Researcher: The target is a JAB domain-containing protein from Sphingobium.

Target sequence: MTLWLSATANLRILELGTAFHPLETGGVMLGWHDGEDRIVARVIGPGPRAMHGRHAFIPDHAWQLEQIGKAFSASAGDLDYLGDWHTHPDTPAVMSNEDHMTLRRIAKRVPRAAMLITSLSEERFESRAWTYNKPGLLARARSVETDVRIFEPPEEWGLEKIGGPNLQ

Starting minibinder: MEEVERMIRGMDLDDLEDTIALVRAQVRALKAAGDDQDLYELRKRELAVLEETYERKKREAERRGQ

Predicted starting complex, target first:
């Protein structure tokens, strides 16, 4: 299981993270599933009403929902919600307890949702992702880390032509 | 608004300083653009809460440092 992050989406995350540094920012991931893999083609940013802090971030939920709907329609259903992303401006890409609770809450409504965290610490940039593993017969529910790989999207996908800004 | 106020109450002085700086810049940009009066007013209200919280916590920190 791999989360494939398009270079377009990765660049946008880094641009937004740098713009808000030293504060957290975030948004949502858009794309599709390919078997057990996730293809993140684009991201949506925080929205104009978001509130940013060094250790917390409140997105503009209503704006983000509107942008998700616009992207879904503009892509003829190809781009759908895959989960949330946010930055850790000066700390490692590690889920806090709050991040875990957020992913758990999202997964109750979108069982295959993922959370992507990008660290912008001075020593390196690092992206890590988790999914919420639903309880099986023998296991408790937990956030499970998934592999993250960056790829160059084909031009024929036309990602720059799909409507809806991925700006704040 | 209650979610934002809860977040603000949890911020320390350094966090408040950085967030205030951002929100002040946003208020200035919204005023200059003049294209979203509702957001401008919202940000001004949020800035007031941030600044009041900063001053309260600054006074609390000064008392502890006595």
């Amino acid at each position: 299981m791999t989360l494939w992050l398009s270079a377009t989406a990765n660049l946008r995350i880094l641009e937004l993270g740098t713009a808000f540094h030293p504060l957290e920012t975030g948004g949502v991931m858009l794309g599709w599933h390919d078997g057990e893999d996730r293809i993140v083609a684009r991201v949506i940013g925080p929205g104009p009403r978001a509130m940013h802090g060094r250790h917390a971030f409140i997105p503009d939920h209503a704006w983000q929902l509107e942008q998700i709907g616009k992207a879904f329609s503009a892509s003829a259903g190809d781009l759908d919600y895959l989960g949330d992303w946010h930055t850790h401006p000066d700390t490692p890409a590690v889920m806090s307890n709050e991040d875990h609770m957020t992913l758990r809450r999202i997964a109750k409504r979108v069982p295959r949702a993922a959370m992507l965290i990008t660290s912008l610490s001075e020593e390196r940039f690092e992206s890590r992702a988790w999914t919420y593993n639903k309880p099986g017969l023998l296991a408790r529910a937990r956030s499970v880390e998934t592999d993250v790989r960056i790829f160059e999207p084909p031009e024929e996908w036309g990602l720059e032509k799909i409507g809806g800004p991925n700006l704040q | 608004m209650e979610e934002v106020e809860r977040m603000i109450r949890g911020m320390d002085l350094d966090d408040l300083e950085d967030t205030i700086a951002l929100v002040r810049a946003q208020v200035r940009a919204l005023k200059a653009a003049g294209d979203d009066q509702d957001l401008y007013e919202l940000r001004k209200r949020e800035l007031a809460v941030l600044e009041e919280t900063y001053e309260r916590k600054k006074r609390e920190a000064e008392r502890r440092g006595q």

Modeller: All structures and binding changes here are computed predictions, not measurements.

Researcher: Is the minibinder predicted to be a worse binder after R43I?

Modeller: Yes, much worse. Arg43, in the binder's third helix, hydrogen-bonds to the backbone of target Pro48 and Ala50 and lies against target Arg49. Isoleucine's side chain cannot make those bonds, which may be why the mutant has no reliable placement. The starting design remains the current lead.

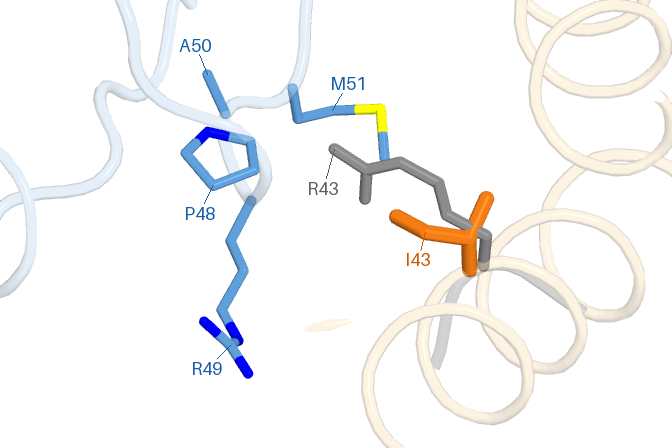
R43I overlaid on the starting pose near target Pro48, Arg49 and Ala50, with the old side chain gray, the new one orange and target residues blue. In every panel, a dashed line is a polar contact in that particular model; the text goes by what most predictions agree on, which may be fewer bonds.

Researcher: Does the D18Y mutant outperform the current lead?

Modeller: No, it is predicted to underperform badly. Asp18, in the binder's second helix, touches target Pro22 and forms a salt bridge with target Arg54. The mutant's binding position is uncertain, but a bulky ring could plausibly crowd these target loops.

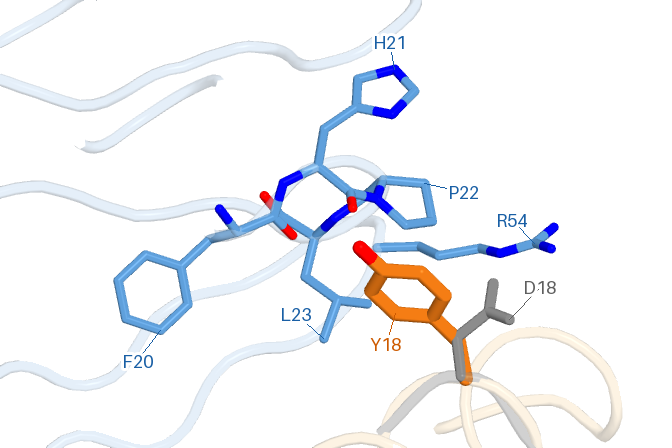
D18Y overlaid on the starting pose near target Pro22, Leu23 and Arg54.

Researcher: Give me a call on E46V: keep, cut or indifferent?

Modeller: Cut; predicted binding worsens sharply. Glu46, in the binder's third helix, rests against target Met51, and so does valine. A hydrophobic residue seems a natural partner for methionine, and the contacts don't explain the loss.

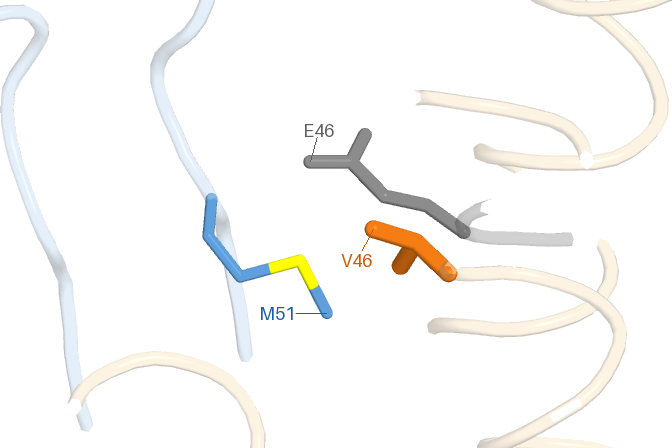
E46V beside target Met51.

Researcher: What is the verdict on D18E: tighter, looser or the same?

Modeller: Far looser in the prediction, with no dependable pose. Glutamate keeps the charge that pairs binder Asp18 with target Arg54, but adds a methylene group. That suggests side-chain size or geometry matters more here than charge alone.

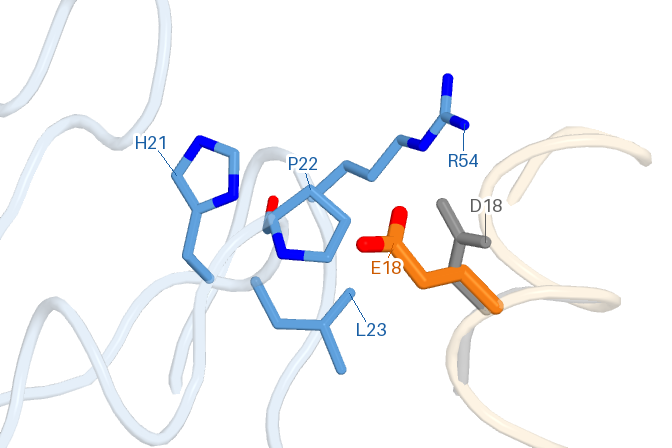
D18E overlaid on the starting pose near target Pro22, Leu23 and Arg54.

Researcher: How does L42R affect recognition of the target?

Modeller: Predicted recognition suffers greatly, and the binder finds no convincing position. Its Leu42, in the third helix, lies against target Arg49. The mutation swaps a nonpolar contact for a positive charge beside another positive charge, so repulsion is a likely cause.

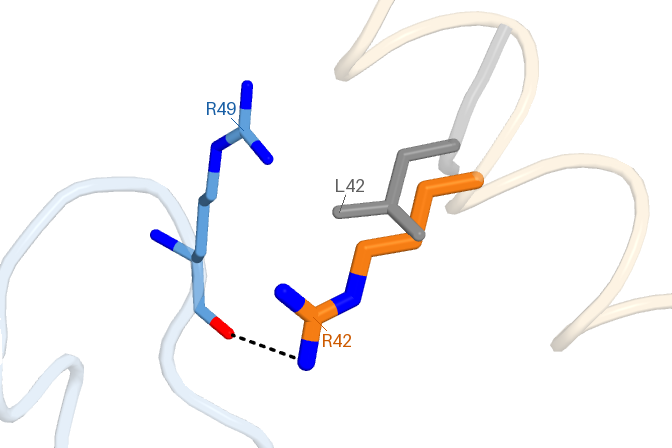
L42R beside target Arg49.

Researcher: After M7I, does binding go down?

Modeller: Yes, the prediction drops steeply and the docking becomes uncertain. Met7, in the binder's first helix, nestles among target Met51, His52, Ala56 and Ile58. Isoleucine is also hydrophobic, but being shorter and branched, it probably cannot follow that surface as flexible methionine does.

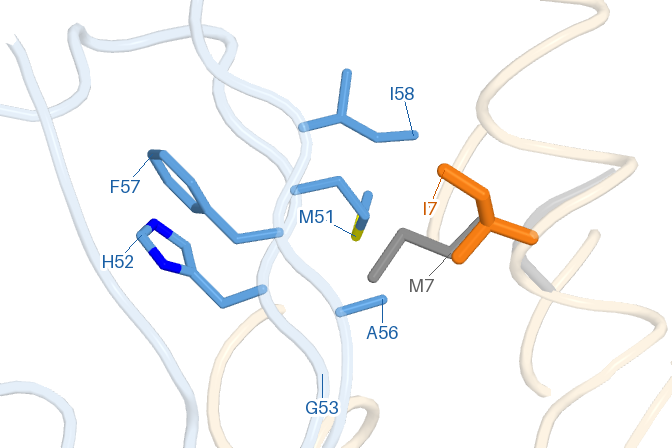
M7I overlaid on the starting pose near target Met51, His52, Ala56 and Ile58.

Researcher: Does E46I make it a worse binder than the current lead?

Modeller: Yes, it is expected to bind far worse, with no trustworthy pose to replace the one where binder Glu46 meets target Met51. Isoleucine and valine both remove the charge and branch close to the backbone, and either feature might be responsible.

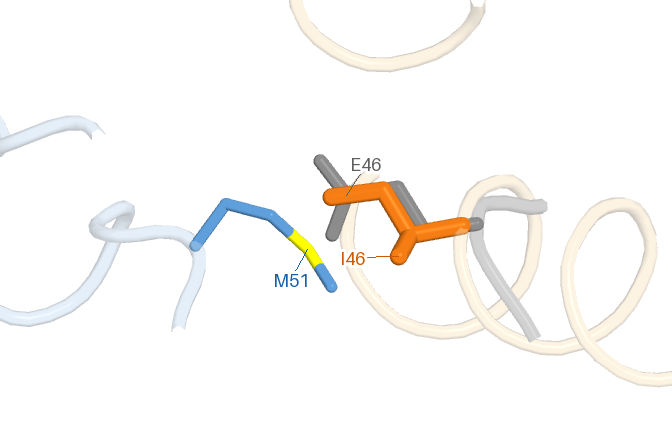
E46I beside target Met51.

Researcher: Does T19D outperform the current lead?

Modeller: No, its computed binding falls far short and its placement is unresolved. Thr19, in the binder's second helix, hydrogen-bonds to the backbone of target His52. Threonine's hydroxyl can donate or accept such a bond, whereas charged aspartate only accepts and is costly to bury, so it may suit that close approach poorly.

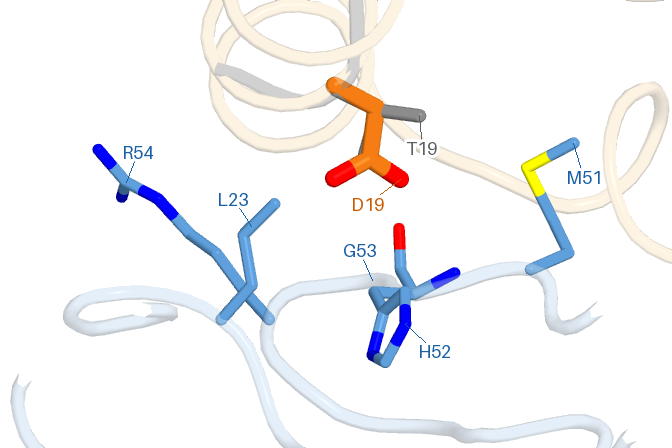
T19D overlaid on the starting pose near target Met51, His52 and Gly53.

Researcher: Keep, cut or indifferent for D18P?

Modeller: Keep; predicted binding improves, making this mutant the current lead. Binder position 18 gives up its contact with target Pro22 and its salt bridge, and the proline sits against target Leu23 and Arg54. Binder Asp15 also trades its hydrogen bond to the target's Arg54 backbone for one to target His55. Given the tyrosine and glutamate results, I infer that this spot prefers a compact side chain and can do without the charge.

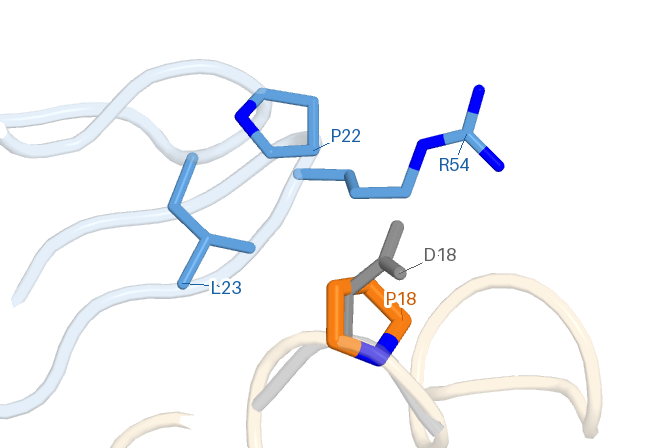
D18P beside target Pro22, Leu23 and Arg54.

Researcher: Is E3Y tighter, looser or the same?

Modeller: Much looser, according to the model, which cannot place the mutant with confidence. Glu3, in the binder's first helix, leans on target Ile58. A rigid aromatic ring may fit there less easily than a slender, flexible chain.

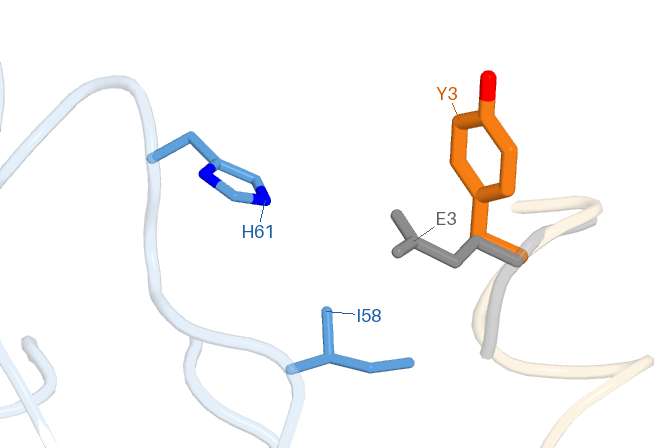
E3Y overlaid on the current lead's pose near target Ile58 and His61.

Researcher: What does R43Y do to recognition?

Modeller: Modelled recognition suffers heavily, and no clear binding arrangement emerges. In the current lead, Arg43 hydrogen-bonds to the backbone of target Pro48, Arg49 and Ala50. Tyrosine has a hydroxyl to offer, but it is uncharged and probably too stiff to aim that group at the loop.

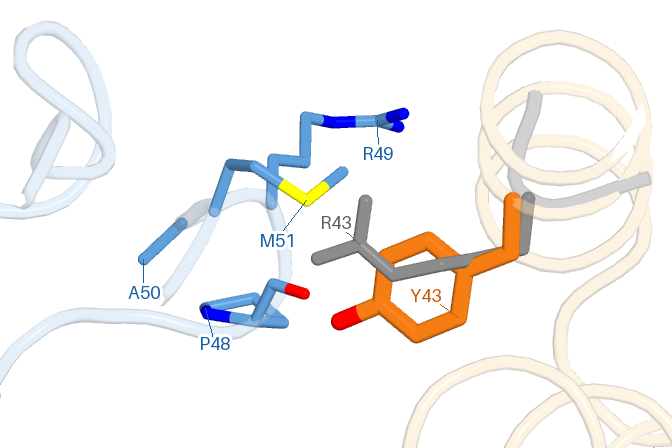
R43Y overlaid on the current lead's pose near target Pro48, Arg49 and Ala50.

Researcher: Does binding go down after D14E?

Modeller: No, it stays about level in the prediction. Asp14, in the binder's second helix, only grazes target Arg54, while the longer glutamate lies against it and forms a salt bridge. The cost of shedding water and ordering the side chains may offset that attraction. The current lead keeps Asp14.

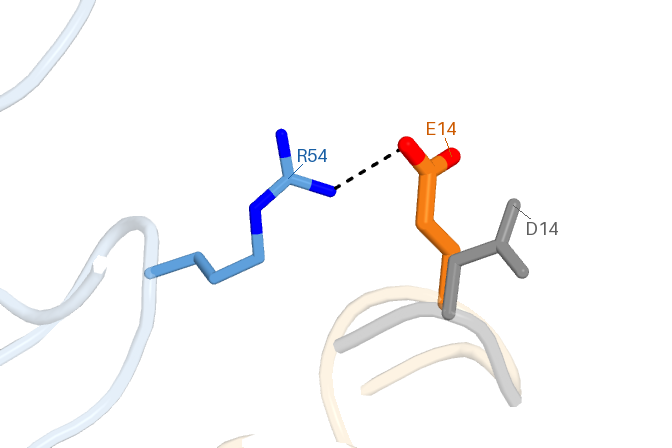
D14E beside target Arg54.

Researcher: With Pro18 now in the binder, does E46V make it worse?

Modeller: Yes, predicted binding is again far worse. Val46 retains the contact with target Met51, which gains binder Ile8 and Leu50 as neighbours but loses binder Val23. The additional hydrophobic contact evidently does not make up for replacing glutamate.

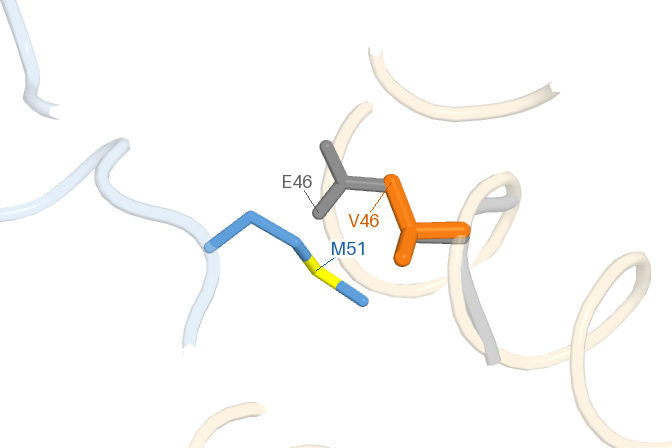
E46V in the Pro18 design, beside target Met51.

Researcher: Does E3K outperform the current lead?

Modeller: No, they are predicted to perform alike, so the binder keeps Glu3. Lysine reverses the charge yet still rests on target Ile58. Together with the tyrosine result, this suggests that a flexible carbon chain matters more here than the charge at its tip.

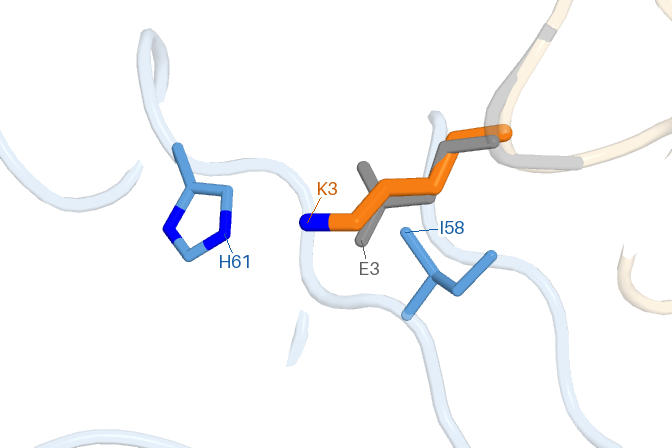
E3K beside target Ile58 and His61.

Researcher: What is your call on D14N?

Modeller: Indifferent; computed binding is essentially flat, and the mutation is not carried forward. Asparagine brushes target Arg54 as lightly as aspartate does, and binder Pro18 loses its contact with that arginine. Neither removing the charge at position 14 nor forming a salt bridge there seems to matter much.

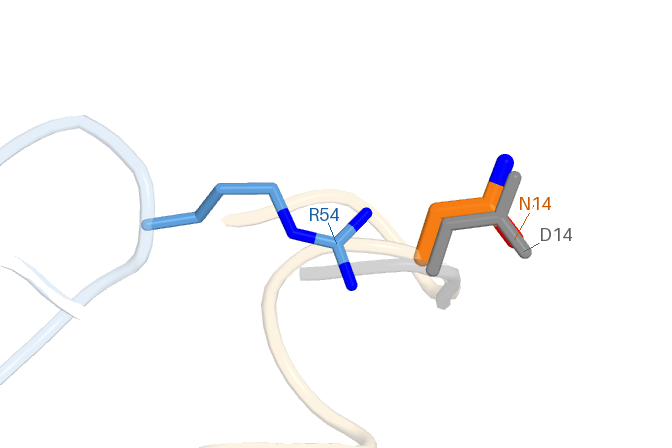
D14N beside target Arg54.

Researcher: Tighter, looser or the same with R43W?

Modeller: Predicted to be far looser, without a credible pose. Tryptophan can donate a hydrogen bond, but from a large, rigid, neutral ring. Like tyrosine, it probably cannot reach the target backbone from Pro48 to Ala50 as binder Arg43 does.

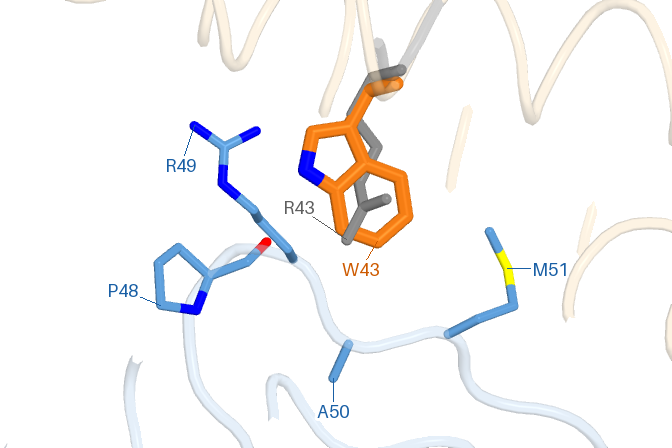
R43W overlaid on the current lead's pose near target Pro48, Arg49 and Ala50.

Researcher: How does R43K affect recognition?

Modeller: Predicted recognition improves, and this mutant, which retains Pro18, becomes the current lead. Lysine keeps the hydrogen bond to the backbone of target Ala50, while arginine's other contacts with target Pro48 and Arg49 disappear. Unlike isoleucine, tyrosine and tryptophan, it remains a flexible, positive donor, which seems to be what this loop needs. The contacts don't explain its advantage over arginine.

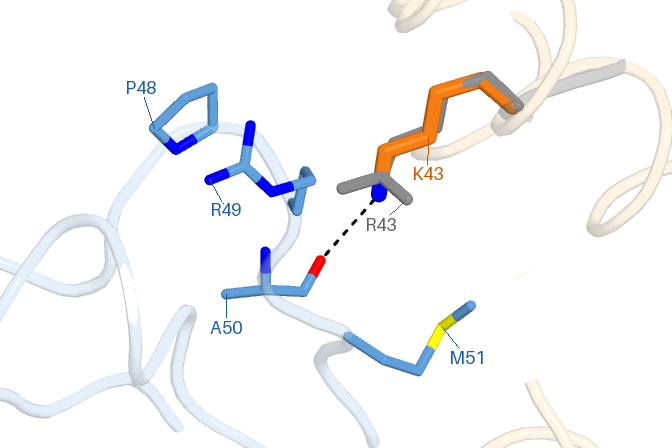
R43K beside target Pro48, Arg49 and Ala50.

Researcher: After V23I, does binding go down?

Modeller: No, it is expected to stay roughly level. Either residue at this position in the binder's second helix touches target Met51, and in the mutant, binder Lys43 gains a hydrogen bond to the backbone of target Pro48. The extra carbon appears tolerated but brings no clear benefit, so Val23 stays.

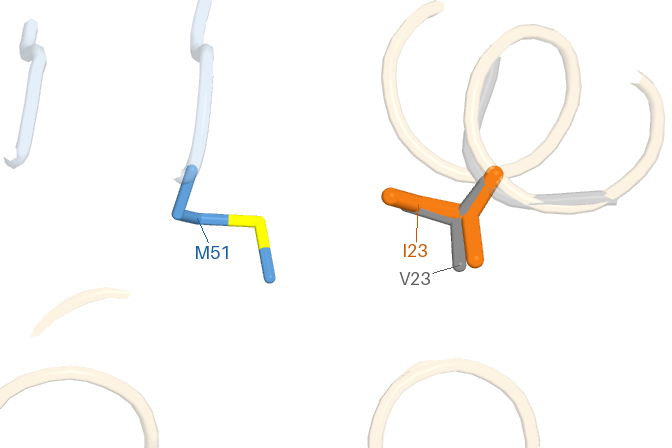
V23I beside target Met51.

Researcher: Is the binder worse after I8V?

Modeller: No, predicted binding is about the same, and the current lead stands. Ile8, in the binder's first helix, just skims target Met51, and the shorter valine has no consistent target contact. Binder Val23 also loses touch with Met51, suggesting that both contacts are peripheral.

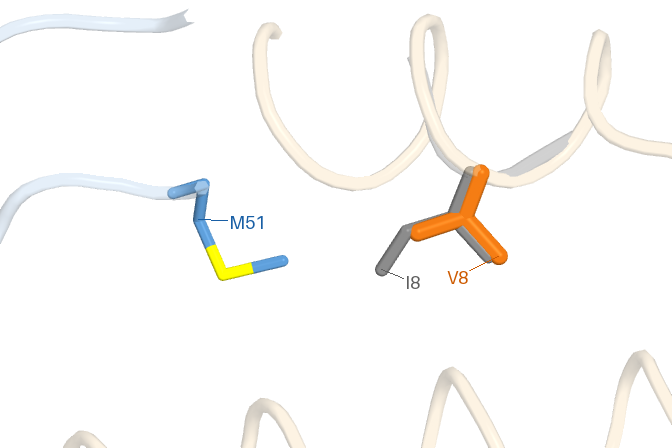
I8V near target Met51.

Researcher: Which design comes out best overall?

Modeller: The one carrying D18P and R43K. It is predicted to bind far better than the starting design, with a confidently modelled interface.

Final sequence: MEEVERMIRGMDLDDLEPTIALVRAQVRALKAAGDDQDLYELKKRELAVLEETYERKKREAERRGQ

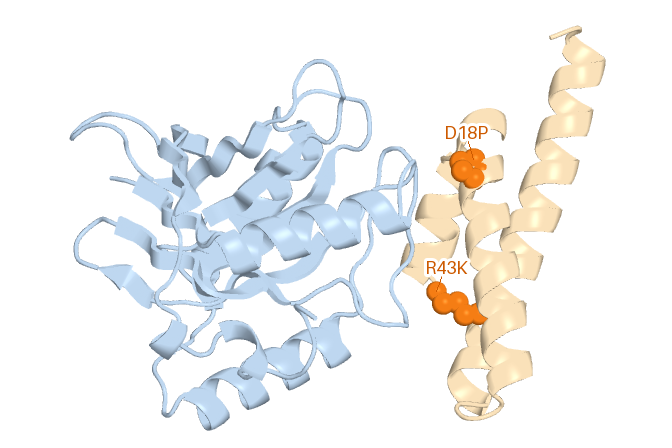
The whole final complex, with the target pale blue, the binder pale orange and the side chains changed by D18P and R43K as orange spheres.

Researcher: What does this target want from a binder?

Modeller: It mostly offers loops, one running from Pro48 to Ile58 and another holding Pro22 and Leu23. The predictions favor flexible methionine at binder position 7, among target Met51, His52, Ala56 and Ile58, and compact proline at 18, against target Leu23 and Arg54. For hydrogen bonds to the target backbone, they favor threonine at 19 and a long, positive side chain at 43, preferably lysine. They also favor keeping binder Leu42 beside target Arg49 and binder Glu46 beside target Met51.

Binder Val4, Leu22 and Leu39 add nonpolar contacts, and binder Asp15 forms a salt bridge with target Arg54 in the final design, though their importance is untested. Binder positions 8, 14 and 23 tolerate conservative changes, and position 3 accepts either glutamate or lysine.

The predictions argue against aromatic rings at binder positions 3, 18 and 43, branched hydrophobic replacements at 7, 43 and 46, glutamate at 18, aspartate at 19 and arginine at 42. Overall, they favor side chains whose shape suits these loops, and extra contacts alone do not guarantee a gain.